Side-chain replacements in a minibinder against a nuclear transport factor 2 family protein

The target is a bacterial nuclear transport factor 2 family protein.

Target sequence: MILLFLAIGSSDNSDSKKTTKDPRTQRIESQFSQWDGSHRNLVKLIKESMNDAKSFEHVETSYWDMGEYLIVKTTFRGKNAFGGVVKNWVKAKVDLDGNILEVLEQGP

Starting sequence of the 74-residue minibinder: DEEIKLTKKQAKRVLRALDSEGDYVAIAKKGNKAIYRLLKKNGIEVSKSESVYPFSRKKLKKAEKKIRKKLKEV

A model of the two together, with the target as the first chain:
Amino acid sequence: MILLFLAIGSSDNSDSKKTTKDPRTQRIESQFSQWDGSHRNLVKLIKESMNDAKSFEHVETSYWDMGEYLIVKTTFRGKNAFGGVVKNWVKAKVDLDGNILEVLEQGP
Amino acid sequence: DEEIKLTKKQAKRVLRALDSEGDYVAIAKKGNKAIYRLLKKNGIEVSKSESVYPFSRKKLKKAEKKIRKKLKEV
């Protein structure tokens, strides 16, 4: 298919040359780990609150772009006080530099 | 014309992203180039980043039926 040939290299030919990335997008994306997609500062905060930080296992991170800040939701697994591995999530308000401004919700 | 083949783990990662919430799902760049290529081939482009592919959930949902069909064939 012609589109399949073009999807890798032609719809935006800047892939083969230096491209300028939007600074705001770069600022936001730098907050996340290239290895597992976690938000670095939110994971740090979560680990500080855990009884057994070594049990932390990242599952998924997603976010909302609110303009002047982000809302970041991280889902993770970890041991509770009874030793059972449970799945939890945390939502936090984060500025555009990755600083945690406020923990909004957590659950299940 | 190139067939993009995902592992079962990669396919599950894309399916999870389709069912997530938020404006974006942060998919790690390392080890997921095949996911990026599949989604880009289906019209879901993302910015070039050293860190993550911030796939727009809105765009993923628009292409959901096509993506799910391809993933079940893997």

All structures and outcomes described here are computed rather than measured.

Y24S replaces a tyrosine in the binder's first strand that lies against target Y63 and shares a backbone hydrogen bond with it. Predicted affinity falls sharply, and the starting design remains the incumbent. The variant cannot be placed reliably on the target. Serine retains the backbone groups needed for strand pairing, so the loss probably reflects the missing aromatic ring.

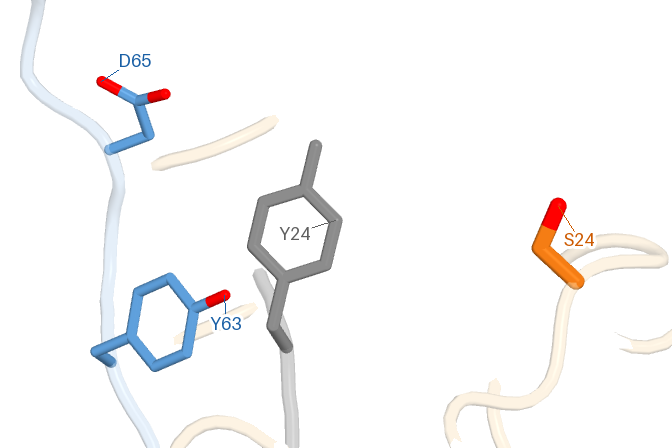
Y24S overlaid on the starting pose near target Y63 and D65, with the old side chain in gray, the new one in orange and target residues in blue. These views use one predicted model apiece and draw its polar contacts as dashes; the discussion ignores those that don't recur across predictions.

P54I alters a proline in the binder's third strand that contacts target E29. Predicted binding is greatly improved, and the variant becomes the incumbent. I54 reaches target F32 and Y63 as well as E29, suggesting that the larger hydrophobic side chain covers an aromatic patch that proline leaves open. Elsewhere, binder R16 meets target V59 and approaches the like-charged target R77, and binder A17 gains a backbone hydrogen bond to target E60. Hydrogen bonds from binder D23 to target D65, and from binder K29 and K30 to target Q34, are lost.

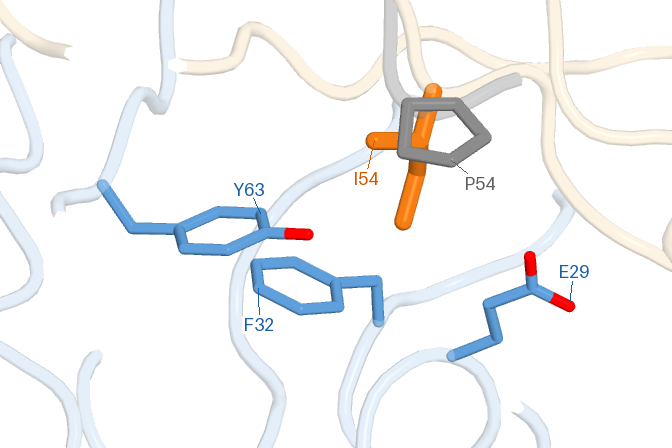
P54I with target E29, F32 and Y63.

E21D+D23I changes two acidic binder residues that both rest against target W64. E21, in a loop, also forms salt bridges with target K73 and K91 and a backbone hydrogen bond to target S62, while D23, in the first strand, pairs with the backbone of target Y63. Predicted affinity is much lower, and the incumbent is kept. No dependable binding geometry emerges. The shorter aspartate may reach the lysines poorly, or isoleucine may fit badly beside W64, but the two effects are not separated.

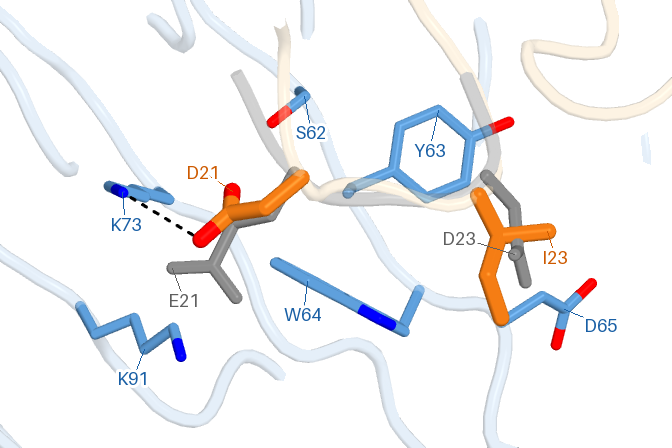
E21D+D23I with target S62, Y63, W64, K73 and K91.

In E45D+K48E, binder loop residue E45 has no persistent target contact, and K48, in the second strand, only grazes target K21. Predicted affinity rises, and both replacements are carried forward. D45 still makes no lasting contact, whereas E48 forms a backbone hydrogen bond to target K21 and binder V52 gains contact with target F32. Removing a positive charge near a target lysine may relieve repulsion, although a contribution from E45D cannot be excluded.

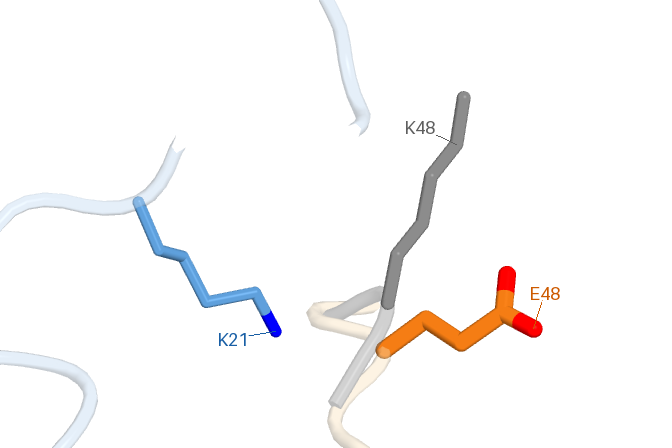
K48E beside target K21.

A26V+V74Q involves the binder's first strand and its C terminus. A26 contacts target F32 and G37 and pairs with the backbone of target T61, while V74 makes no stable contact. Predicted binding is improved, making this the new incumbent. V26 preserves the alanine's interactions and adds target Y63, although binder I54 no longer meets target F32. Q74 does not engage the target. Better filling of the aromatic patch by a strand-favoring valine is the likely explanation, but that replacement is not tested alone.

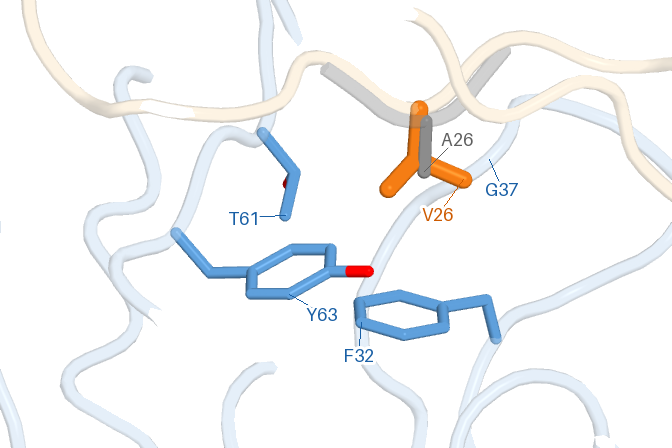
A26V with target F32, G37, T61 and Y63.

V26N+I27F replaces that valine, which sits among target F32, G37 and Y63, along with its strand neighbor I27, which brushes target G37. The result is a large fall in predicted affinity, and neither replacement is retained. The modelled complex is too uncertain to assign contacts. A polar amide may be poorly accommodated against the aromatic rings, and phenylalanine may crowd its surroundings.

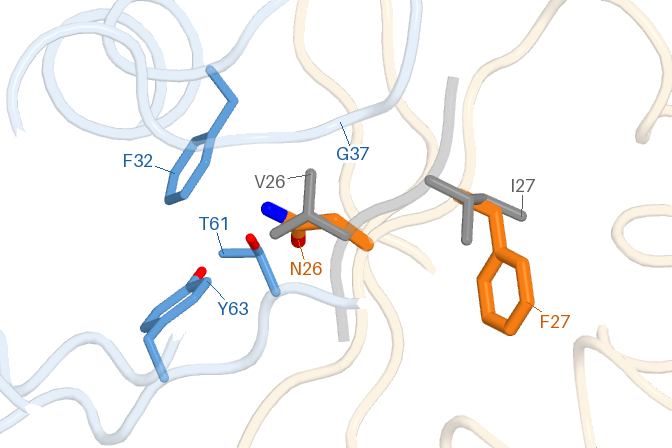
V26N+I27F overlaid on the incumbent's pose, with target F32, G37, T61 and Y63.

R16H+K29T changes an arginine in the binder's first helix that lies against target V59 and E60, and a loop lysine in marginal contact with target Q34. Predicted binding is essentially unchanged, so the incumbent stays. H16 keeps both contacts and forms a hydrogen bond to E60, while T29 remains peripheral. Binder K30 and V52 gain contacts with target W35 and E29, respectively, but these additions bring no evident net benefit.

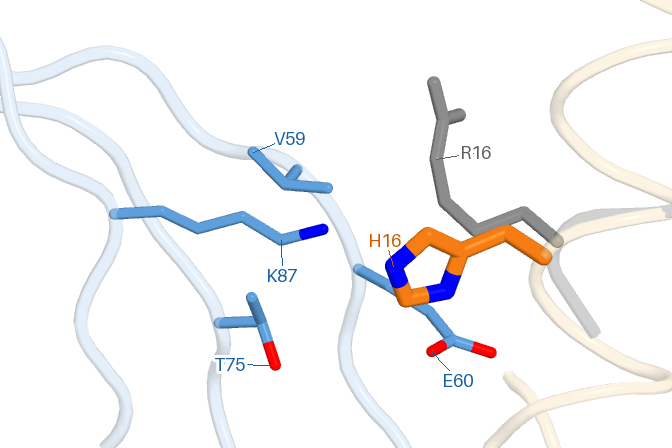
R16H with target V59, E60, T75 and K87.

E48Y replaces the binder's second-strand glutamate, which has a backbone hydrogen bond to target K21. Predicted affinity stays about the same, and E48 is retained. Tyrosine only skims target K21 and E29, and both the hydrogen bond and the contact of binder V52 with target F32 disappear. These interactions therefore seem dispensable. If position 48 contributes to the earlier gain, removal of the lysine explains it better than any specific role of glutamate.

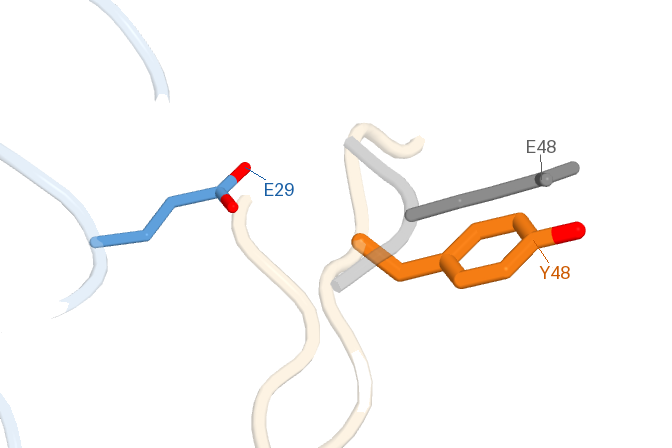
E48Y near target E29.

Y24I+V26D alters two first-strand binder residues that contact target Y63, with V26 also meeting target F32 and G37. Predicted binding is severely reduced, and the variant is set aside. It has no well-defined position on the target. Burying a carboxylate in a hydrophobic patch is probably costly, and isoleucine may be an inadequate substitute for the tyrosine ring. Either could account for the result.

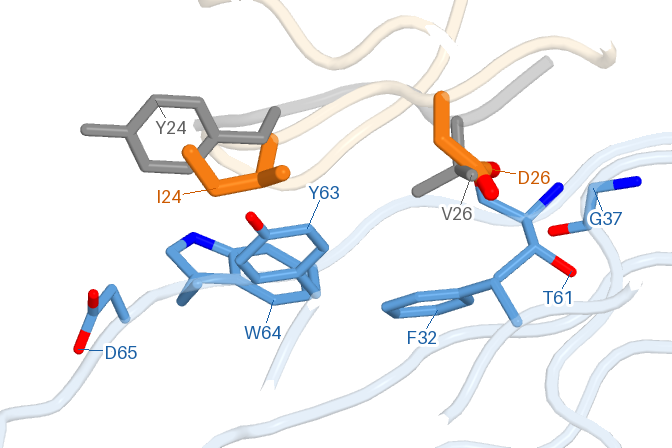
Y24I+V26D overlaid on the incumbent's pose, with target F32, G37, T61, Y63 and W64.

V26L+E50P enlarges the binder side chain facing target F32, G37 and Y63 and puts proline at a loop position with no regular target contact. Predicted affinity falls steeply, leaving the incumbent in place. L26 keeps the valine's contacts and also presses against target T61. Binder P50, S51 and V52 make new contacts along target Q34, W35 and D36. However, binder A17 loses its hydrogen bond to target E60, and binder E21 and A28 lose close packing with target K73 and D36, respectively. The bulkier leucine or the constrained loop may shift the binder into a poorer fit despite the added contacts.

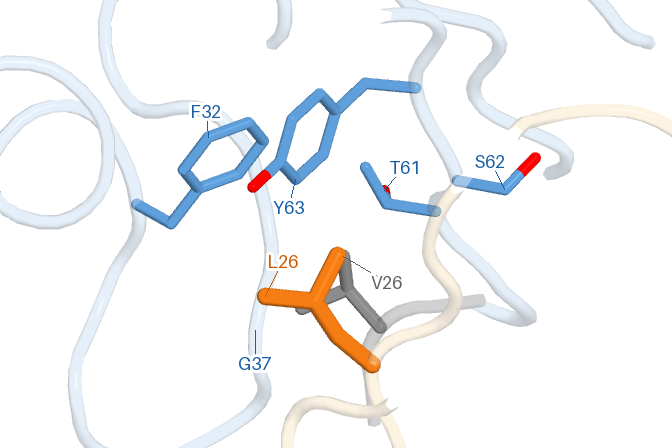
V26L with target F32, G37, T61, S62 and Y63.

D23G+V26A trims two side chains in the binder's first strand. D23 lies against target W64 and pairs with the Y63 backbone, and V26 occupies the aromatic patch. Predicted affinity is far lower, and the pair is discarded. No reliable complex is obtained. Because alanine at position 26 supports a defined interface in earlier designs, glycine may add to the damage by loosening the strand and removing the W64 contact, though it is not examined separately.

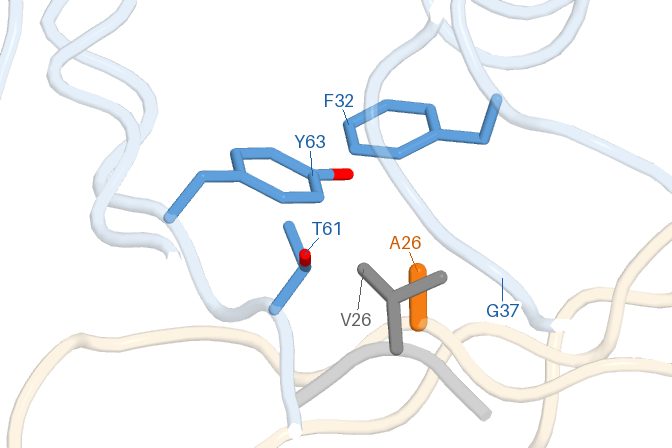
V26A with target F32, G37, T61 and Y63.

R16E reverses the charge of the binder helix residue adjoining target V59 and E60. There is no appreciable change in predicted binding, and the incumbent keeps R16. Glutamate maintains both contacts, although the backbone hydrogen bond from binder A17 to target E60 is lost. Together with the histidine variant, this suggests that charge matters little here, even beside an acidic target residue.

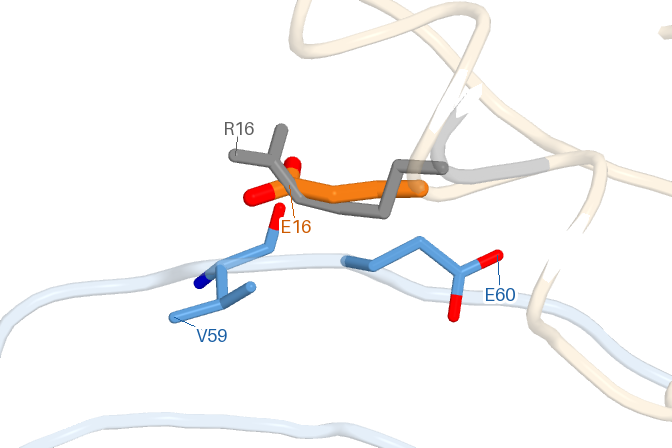
R16E with target V59 and E60.

I27Q+S51Q introduces glutamine at a first-strand binder position that lightly touches target G37 and at a loop position that contacts target Q34. Predicted binding is strongly reduced, and the incumbent stands. The variant's placement is uncertain, and the modest original contacts do not explain so large an effect. I27 may support the binder's own fold, or position 51 may have little room for a longer side chain.

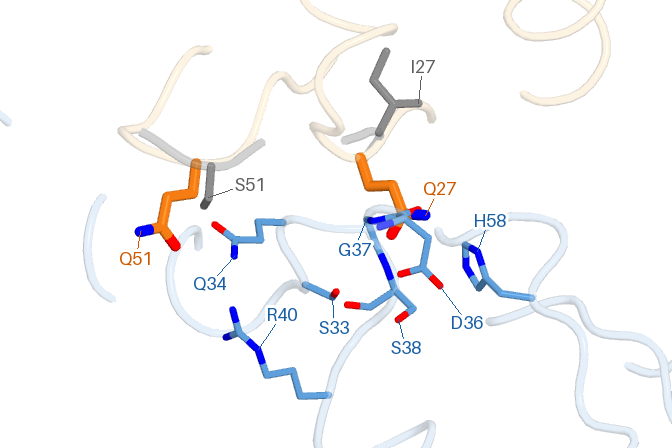
I27Q+S51Q overlaid on the incumbent's pose, with target residues including S33, Q34, D36 and G37.

A28K+I54R places basic residues in the binder's first and third strands, where A28 nestles against target W35 and D36 and I54 meets target E29 and Y63. A large drop in predicted affinity follows, and neither replacement is adopted. The new contacts cannot be established. Although each site has an acidic neighbor, long charged side chains probably suit these partly aromatic surfaces less well than compact nonpolar ones do.

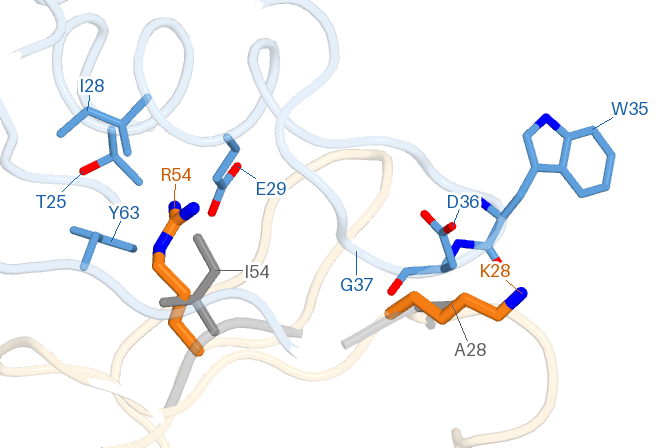
A28K+I54R overlaid on the incumbent's pose, with target residues including E29, W35, D36 and Y63.

G22Y adds an aromatic side chain to the binder loop preceding the first strand, where glycine makes only glancing contact with target S62, Y63 and W64. Predicted affinity is much lower, so glycine is kept. The variant adopts no trustworthy bound arrangement. The loop may need a backbone conformation that favors glycine, or it may pass too close to the target to admit a side chain.

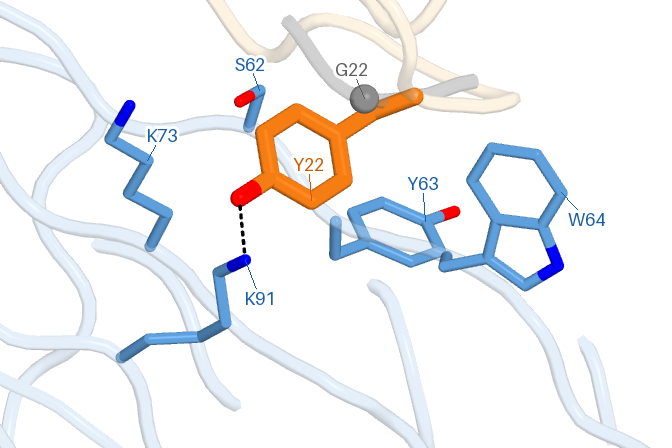
G22Y with target S62, Y63, W64, K73 and K91.

E21T replaces the binder loop glutamate that lies along target W64 and forms salt bridges with target K73 and K91. Predicted binding is reduced, and E21 stays. Threonine preserves the W64 contact and the backbone hydrogen bond to target S62, and it hydrogen-bonds to K73, but both salt bridges are gone. Considered with the earlier aspartate-containing variant, this suggests that both charge and reach matter.

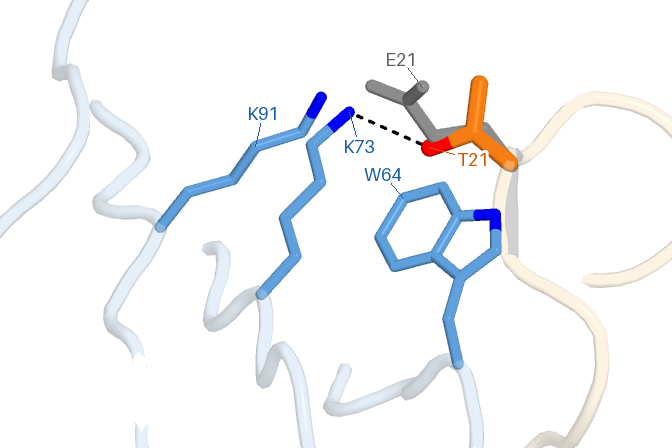
E21T with target W64, K73 and K91.

G22S+A28Y enlarges the binder glycine near target S62, Y63 and W64 and the alanine facing target W35 and D36. Predicted affinity falls greatly, and the incumbent is retained. The binding geometry is again unresolved. The outcome is consistent with a need for small residues at both sites, without showing which replacement is responsible.

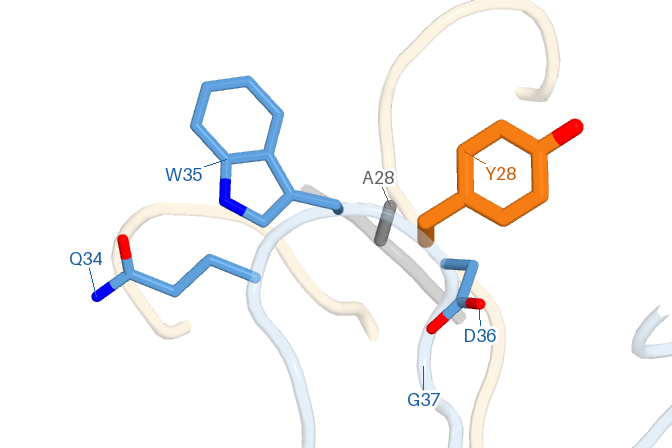
A28Y with target Q34, W35, D36 and G37.

The best design of the series carries A26V+E45D+K48E+P54I+V74Q. Its predicted affinity is far higher than that of the starting design, and its interface is modelled with confidence.

Final sequence: DEEIKLTKKQAKRVLRALDSEGDYVVIAKKGNKAIYRLLKKNGIDVSESESVYIFSRKKLKKAEKKIRKKLKEQ

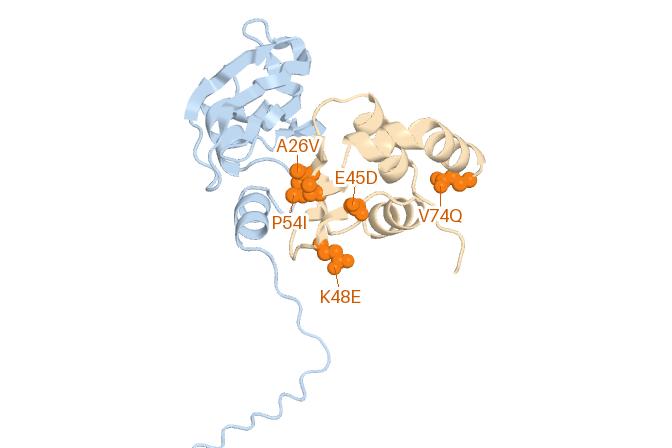
The final complex, with the target in pale blue, the binder in pale orange and side chains that differ from the start as orange spheres.

The predictions favor a binder strand that pairs with the backbone of target T61 and Y63 through positions 23, 24 and 26, with hydrophobic side chains covering target F32 and Y63. Isoleucine at binder position 54 and tyrosine at 24 have the clearest support, each from a single replacement. Valine appears to be the best fit at 26, although all the evidence there comes from paired replacements. In the adjoining binder loop, the predictions favor glutamate at 21, reaching target K73 and K91, and glycine at 22.

Paired variants argue more tentatively for keeping binder D23, I27, S51 and a small residue at 28, and for avoiding lysine at 48 and proline at 50. Binder position 16 tolerates either charge, and position 48 accepts glutamate or tyrosine. The features most associated with lower predicted affinity are polar or charged side chains at the hydrophobic sites, added bulk at binder positions 22 and 28 or beyond valine at 26, and loss of the binder's Y24 ring or E21 salt bridges.